User: How does a binder grip a surface where exposed aromatic rings, which favour burial, sit among charged and polar groups that need water or a partner? The target is an ArsR/SmtB family metalloregulator transcription factor from Thermodesulfobacteriaceae, and the binder is an 89-residue minibinder.

Target sequence: MDLIRLTKVLKALSDPTRLEIVALLSFRPHCVCELVNIIGFSQPTISRHLQVLTDAGITSFEKSKFFIIYKLSPKDEFTHKILDTLLEELKKQGLYDEIISKTTPNSQFLFQSLKTNTLKEGGSA

Starting binder: DRYFEQLRRYLTPQEHKEVGMYSNEFARYLREEEKLSPSEIREVMEDLFRSLLQELERHGGKLTVEEIFKAHFELMEISLERFLRRKAQ

Modelled complex:
């Protein structure tokens, strides 16, 4: 077992903003602009949080024309199980629904129109 | 910018906010990926908003939300292409 890898995942999830990002991305993919608007921090701050999540193998992104679109993409079974456990607890406590209420269905139009450039799993390298 | 404010005539407050949000991401792309100067970005963005306003006016403001954002995205491509074509002569 690689303790460095394990610790990296746990550290990445030990932040309220990154938990909010995880919840939003579990609902649907979001562009950086949407996460900035929903959460209310600056773009550099949100991008730094996303980098931490991506480096830990929790999220991946694709560039679609003018947008950088993030999604949950757990790299391994441990990360997948941890995310499922966190999301289940957020739902039990009502925190998931509270977070999801901040996003809107209209953003789904944009991503549905752009969907399925099949990057060969761009984040899995 | 002045065309962006005029869009309010045909957009709900939420639609106007979202047009601004996605346009900011386009401006980031122009700066970081296309390496455009601030004046060049202003030129592209002005073309974008003027073209979107014309499209909304042509339809009497009766586009659905989906049609508005489809046009918005397509006009990002068109405004950038027009600018690059002019720059290349």

Expert: It has to cover the rings without stranding the polar groups. Here the binder's second and fourth helices meet the target around Cys33, Phe66, Phe67 and Phe109. Every structure and binding outcome that follows is computed from modelled complexes, not measured.

User: Taking each step against the running best, is K17R/M76Q/E77V favourable for binding?

Expert: No, it is predicted to be strongly unfavourable, with no reliable pose. In the starting binder, Lys17 grazes target Asn37, Met76 lies against target Phe66 and Phe67, and Glu77 pairs with target Lys65. Putting a polar amide against the rings may cost more than removing that charge pair, but the mutations are not separated.

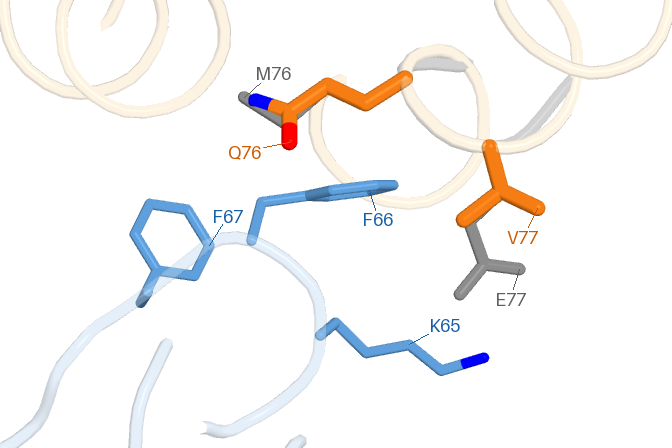
E77V and M76Q are laid onto the earlier pose by target Lys65, Phe66 and Phe67, with old side chains gray, new ones orange and target residues blue. Each close-up shows one of several predicted models, with close polar atoms joined by dashes; the text counts only contacts that most of the models share.

User: In the model, does F26M/E77I tighten or loosen the complex?

Expert: Neither; predicted binding is about the same, so the starting design stays. Both new side chains still touch target Phe66, and binder Leu80 joins them as Phe73 leaves it. The salt bridge to target Lys65 disappears, so it is either dispensable or offset by the new packing.

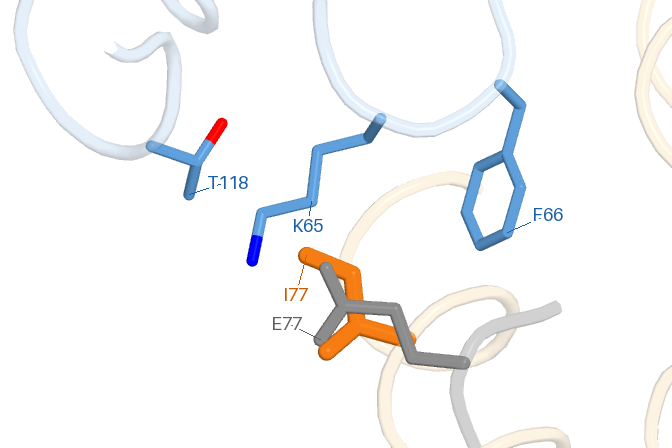
E77I is shown with target Lys65, Phe66 and Thr118.

User: Would M21Q/Y22N/L80A disrupt binding?

Expert: Yes, severe disruption is predicted, and no dependable pose emerges. Binder Met21 and Tyr22 originally cover target Cys33 and Glu34, with the tyrosine also reaching Phe67 and Leu110. Two amides probably cannot replace that broad nonpolar surface. Binder Leu80 only brushes the target beforehand.

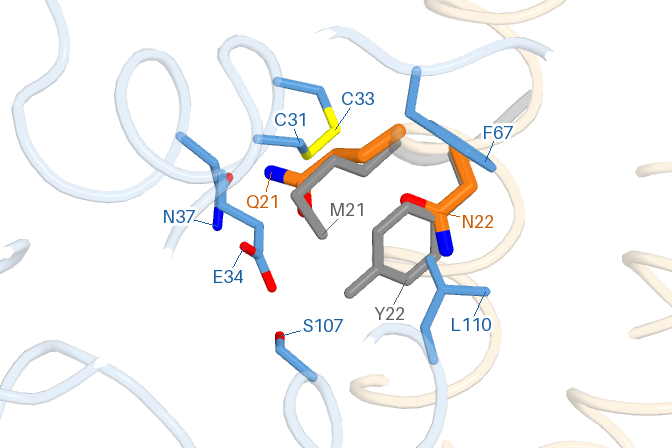
Y22N and M21Q are laid onto the earlier pose near target Cys33, Glu34, Phe67 and Leu110.

User: Should I expect Y22F/E25M/L80Y to boost binding?

Expert: No, expect a steep decline. Binder Phe22 keeps most of the tyrosine's packing but cannot hydrogen-bond to target Glu34 or Ser107. Met25 still touches target Cys33 and Phe67, while Tyr80 finds no steady partner. Removing the hydroxyl, the carboxylate or both may be responsible.

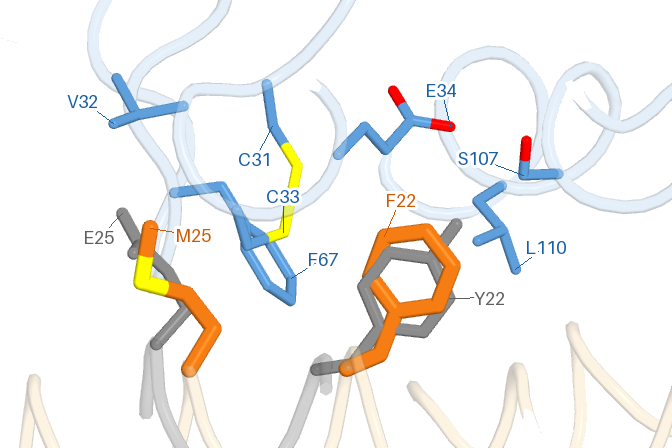
Y22F and E25M are shown with target Cys33, Glu34, Phe67 and Ser107.

User: Is R28L/S39A a favourable change?

Expert: Yes, it is predicted to be favourable and becomes the running best. Binder Arg28 skims target Gln43, Phe66 and Ile68; leucine skims only Gln43, and position 39 stays off the interface. Elsewhere, binder Gln14 and Glu18 gain contacts along target Thr104 to Asn106, while Tyr22 loses its bond to target Ser107. Both new residues suit helices, so the benefit may be indirect.

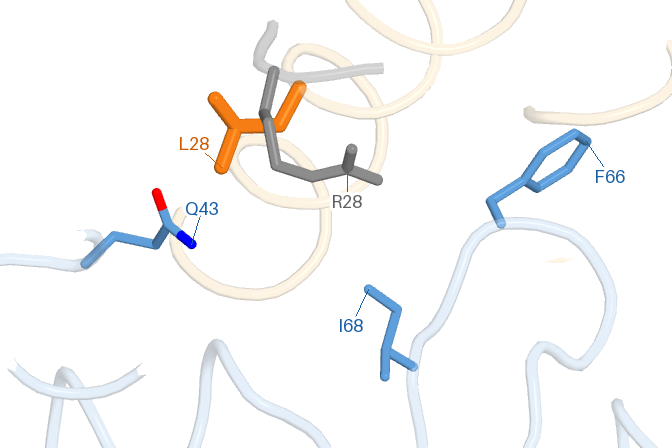
R28L is shown with target Gln43, Phe66 and Ile68.

User: With those carried forward, does E66L/E74K tighten or loosen the complex?

Expert: The modelled complex loosens greatly. Binder Leu66 touches target Phe109 as the glutamate does, and position 74 has no steady contact either way. However, binder Phe69 and Phe73 both lose Phe109, suggesting that an extra greasy residue does not make up for disturbed packing around that ring.

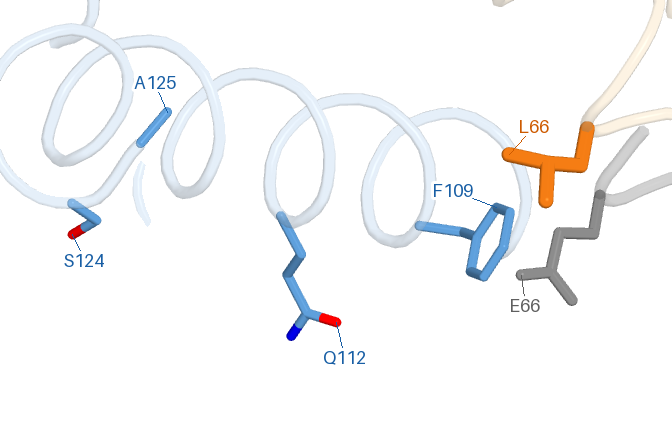
E66L is shown with target Phe109 and Gln112.

User: Would E67N/M76V disrupt binding?

Expert: Yes, the prediction is a major disruption. Binder position 67 stays clear of the target, but Val76 reaches only target Phe66, whereas methionine also reaches Phe67. Binder Phe73 loses target Phe109 and Ser113, and Glu25 loses a backbone hydrogen bond. Valine is plausibly too short here, and it suits helices less well.

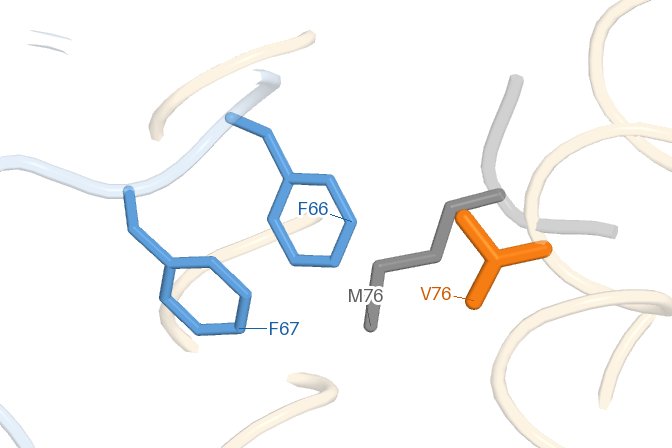
M76V is shown with target Phe66 and Phe67.

User: Should I expect a boost from K17P/E67K/E74I?

Expert: No, expect a sharp drop, with no trustworthy pose. These binder positions have little or no target contact beforehand, so lost contacts do not explain it. Proline lacks the backbone NH that a helix needs, and may distort the binder's second helix.

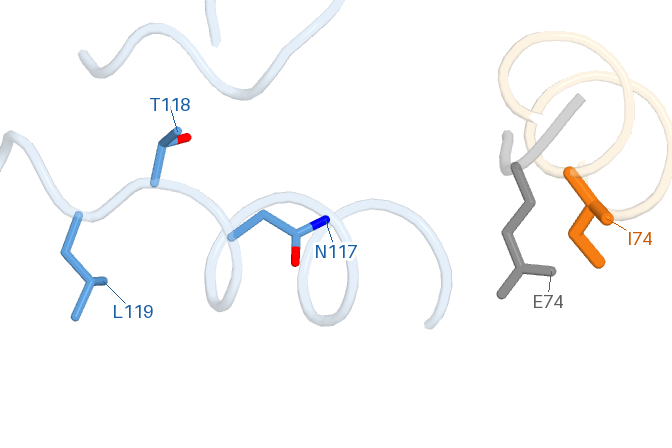
E74I is shown with target Asn117, Thr118 and Leu119.

User: Is V65I/E74K favourable?

Expert: No, the model finds it highly unfavourable. Binder Val65 touches target Asn106 and Phe109, but isoleucine keeps only Asn106, and binder Phe73 also loses Phe109. The added bulk may fit poorly. E74K appears in an earlier decline too, so it could contribute despite making no steady contact.

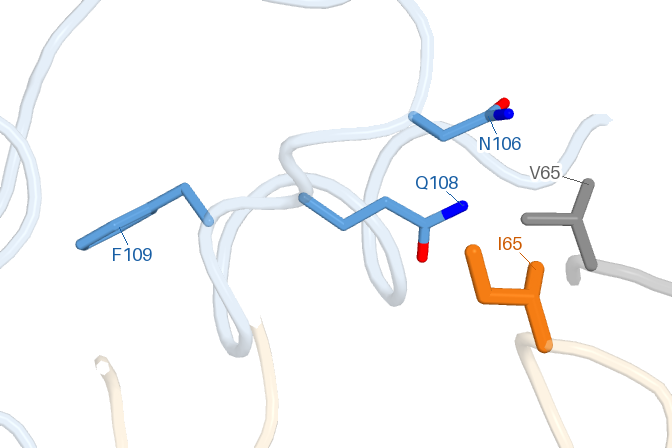
V65I is shown with target Asn106, Gln108 and Phe109.

User: Does E18Y/K70T tighten or loosen the modelled complex?

Expert: It loosens it considerably, and the pose shifts. Binder Tyr18 still lies against target Thr104 and Pro105 but lacks the glutamate's hydrogen bond to Asn106. Position 70 stays out of contact, while binder Val65 loses both partners. This polar loop seems to suit a carboxylate better than a bulky ring.

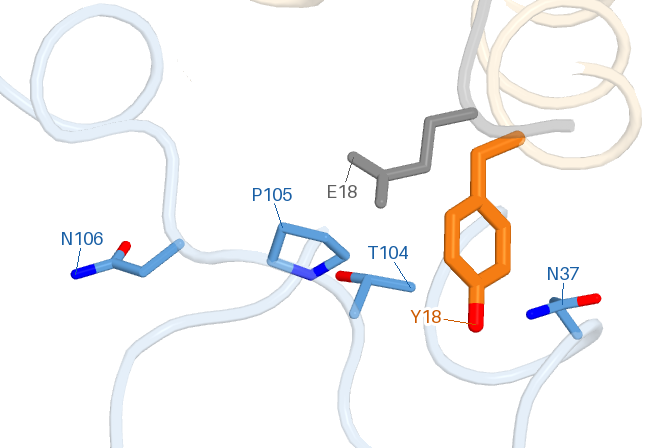
E18Y is shown with target Thr104, Pro105 and Asn106.

User: Would V65A/E67Y/L80S disrupt binding?

Expert: Yes, predicted binding weakens. Binder Ala65 keeps target Phe109 but loses Asn106, Ser80 only grazes the target Phe66 that leucine covers, and Tyr67 adds no steady contact. Binder Phe73 again loses Phe109. Smaller side chains probably leave the target's rings less well buried.

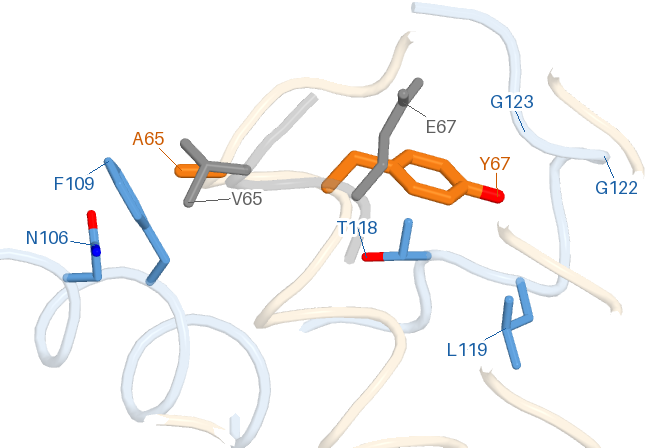
V65A and E67Y are shown with target Asn106, Phe109 and Leu119.

User: Should I expect D1S/E25R/R31Q to boost binding?

Expert: No, a large decline is likely. Of these binder positions, only 25 steadily touches the target. Its glutamate hydrogen-bonds to the backbone of target Cys33 and Ile68, presumably accepting from their NH groups. Arginine's side chain is a donor and bonds to the target Phe66 backbone instead. Binder Glu33 also loses its salt bridge to target Lys63.

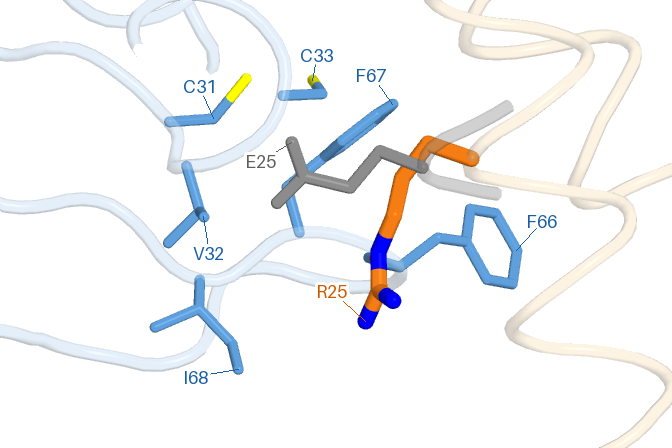
E25R is shown with target Cys33, Phe66, Phe67 and Ile68.

User: Is T12S/E25Q/I78K favourable?

Expert: No, it is predicted to be unfavourable. Binder positions 12 and 78 remain off the interface. Gln25 is close to glutamate in shape, yet it too trades both backbone bonds for one to target Phe66. That suggests the site wants two accepting oxygens, which an amide cannot supply.

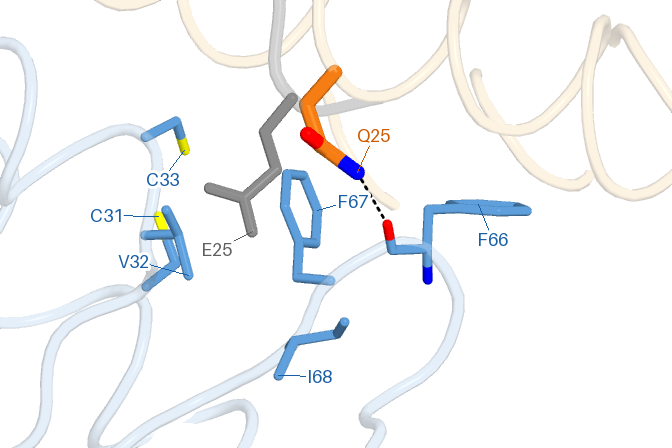
E25Q is shown with target Cys33, Phe66, Phe67 and Ile68.

User: In the model, does E15I/L56I/H72F tighten or loosen the complex?

Expert: It tightens the modelled complex and becomes the running best. Binder Ile15 gains a faint contact with target Asn106, while positions 56 and 72 have no steady target contact before or after. Binder Glu18 adds a hydrogen bond to the Asn106 backbone as Val65 loses that residue. Altered packing within the binder might position Glu18 better, though no single mutation can be credited.

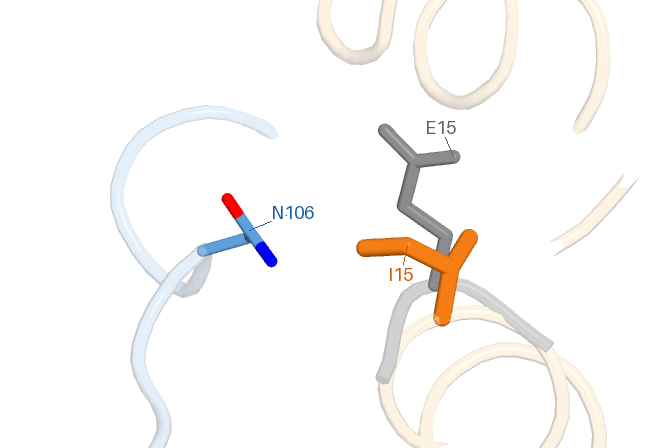
E15I is shown with target Asn106.

User: Building on that design, would R8K/G20R/E25Q disrupt binding?

Expert: Yes, heavy disruption is predicted. Binder Gln25 again gives up the bonds to target Cys33 and Ile68, and Glu18 loses its new backbone bond. Positions 8 and 20 make no steady contact, but the drop is larger than in the earlier E25Q step, so they may contribute indirectly.

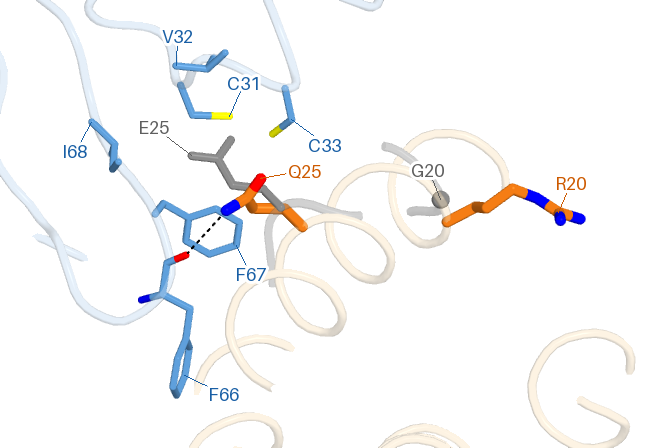
E25Q and G20R are shown with target Cys33, Phe66, Phe67 and Ile68.

User: Should I expect K17F/V65A/F73E to boost binding?

Expert: No, expect much weaker binding. Binder Phe73 nestles among target Phe67, Phe109, Leu110 and Ser113; glutamate abandons them to pair with target Lys65. Binder Ala65 loses target Phe109, and Glu18 loses its bonds to target Asn106. The salt bridge and binder Phe17's firmer contact with target Asn37 seem poor compensation.

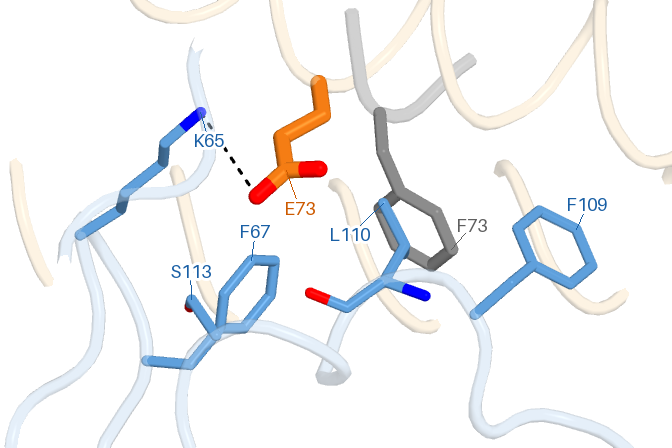
F73E is shown with target Lys65, Phe67, Phe109 and Leu110.

User: Is M21S/E25K/E77Q favourable?

Expert: No, it is computed to be very unfavourable, with no convincing pose. Serine removes most of the binder side chain covering target Cys33, Glu34 and Asn37. Lysine cannot accept binder Glu25's hydrogen bonds, and glutamine cannot form a salt bridge with target Lys65. Any of these could contribute.

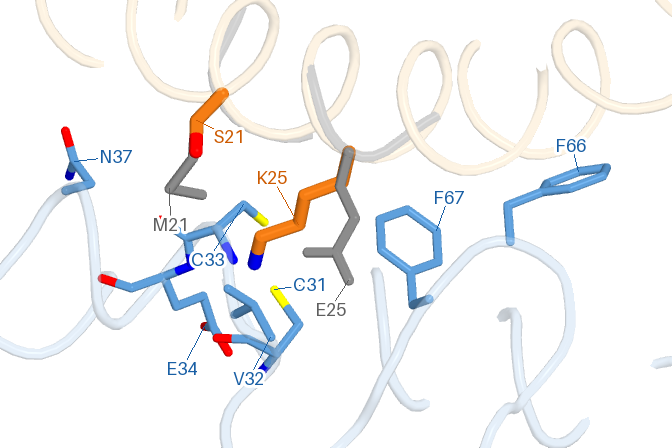
E25K and M21S are laid onto the earlier pose near target Cys33, Glu34, Asn37 and Phe67.

User: Does Q14W/F73L tighten or loosen the complex?

Expert: The model loosens it substantially. Binder Trp14 loses the glutamine's contact with target Pro105, and Glu18 slips from target Asn106. Binder Leu73 keeps target Phe109 and Ser113 and picks up Lys65, but loses Phe67 and Leu110. Being hydrophobic may be insufficient there without the ring's reach.

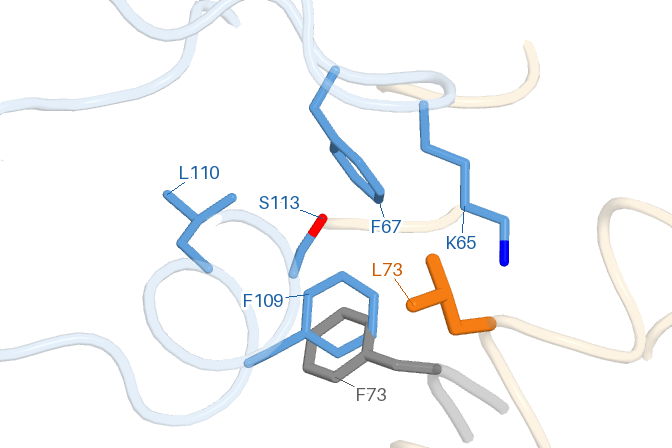
F73L is shown with target Lys65, Phe67, Phe109 and Leu110.

User: Would K17I/E77K disrupt binding?

Expert: Yes, binding is predicted to weaken. Binder position 17 just grazes target Asn37 either way. Lys77 keeps target Phe66 but loses the links to Lys65 and Asn117, and binder Glu18 loses its backbone bond. Since isoleucine at 77 is tolerated alongside F26M, repulsion from target Lys65 may matter more than the missing salt bridge.

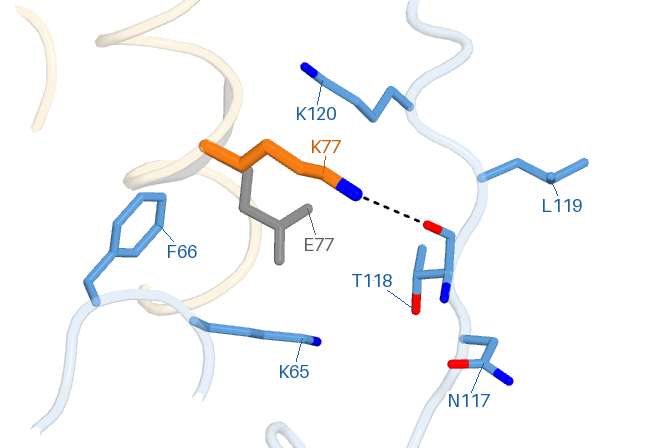
E77K is shown with target Lys65, Phe66 and Asn117.

User: Which design is best overall?

Expert: The one combining R28L/S39A with E15I/L56I/H72F. It is predicted to bind far better than the start, with a confidently modelled interface.

Final binder: DRYFEQLRRYLTPQIHKEVGMYSNEFALYLREEEKLSPAEIREVMEDLFRSLLQEIERHGGKLTVEEIFKAFFELMEISLERFLRRKAQ

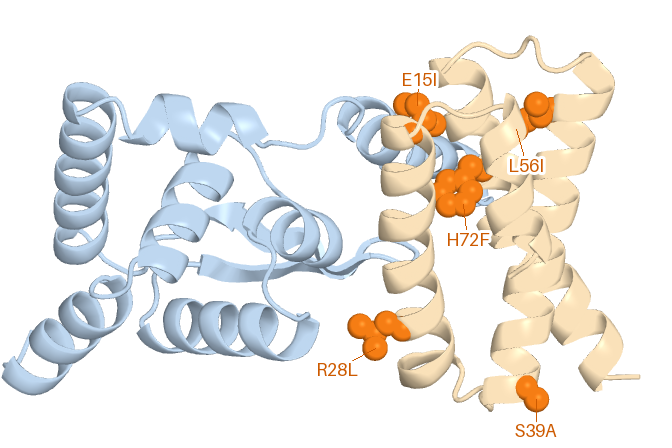
The final complex shows the target in pale blue, the binder in pale orange and side chains that differ from the start as orange spheres.

User: What does this target want from a binder?

Expert: The predictions favour a hydrophobic centre held by well-placed carboxylates, although mutations always come in groups, so individual roles are inferred. Binder Met21 and Tyr22 cover target Cys33, long Met76 spans target Phe66 and Phe67, and aromatic Phe73 bridges target Phe67 and Phe109. Binder Val65 and Phe69 also cover Phe109, while Phe26, Tyr29 and Leu80 surround target Phe66.

Glutamate is favoured at binder position 25, for the backbone of target Cys33 and Ile68, and at 18, for target Asn106. Binder position 77 appears to accept glutamate or isoleucine more readily than lysine.

The models argue against shrinking the central hydrophobic side chains or making them polar, replacing Glu18 or Glu25, and putting proline in the second helix. They favour keeping those anchors and exploring the rim and the binder's own packing, where both predicted gains arise.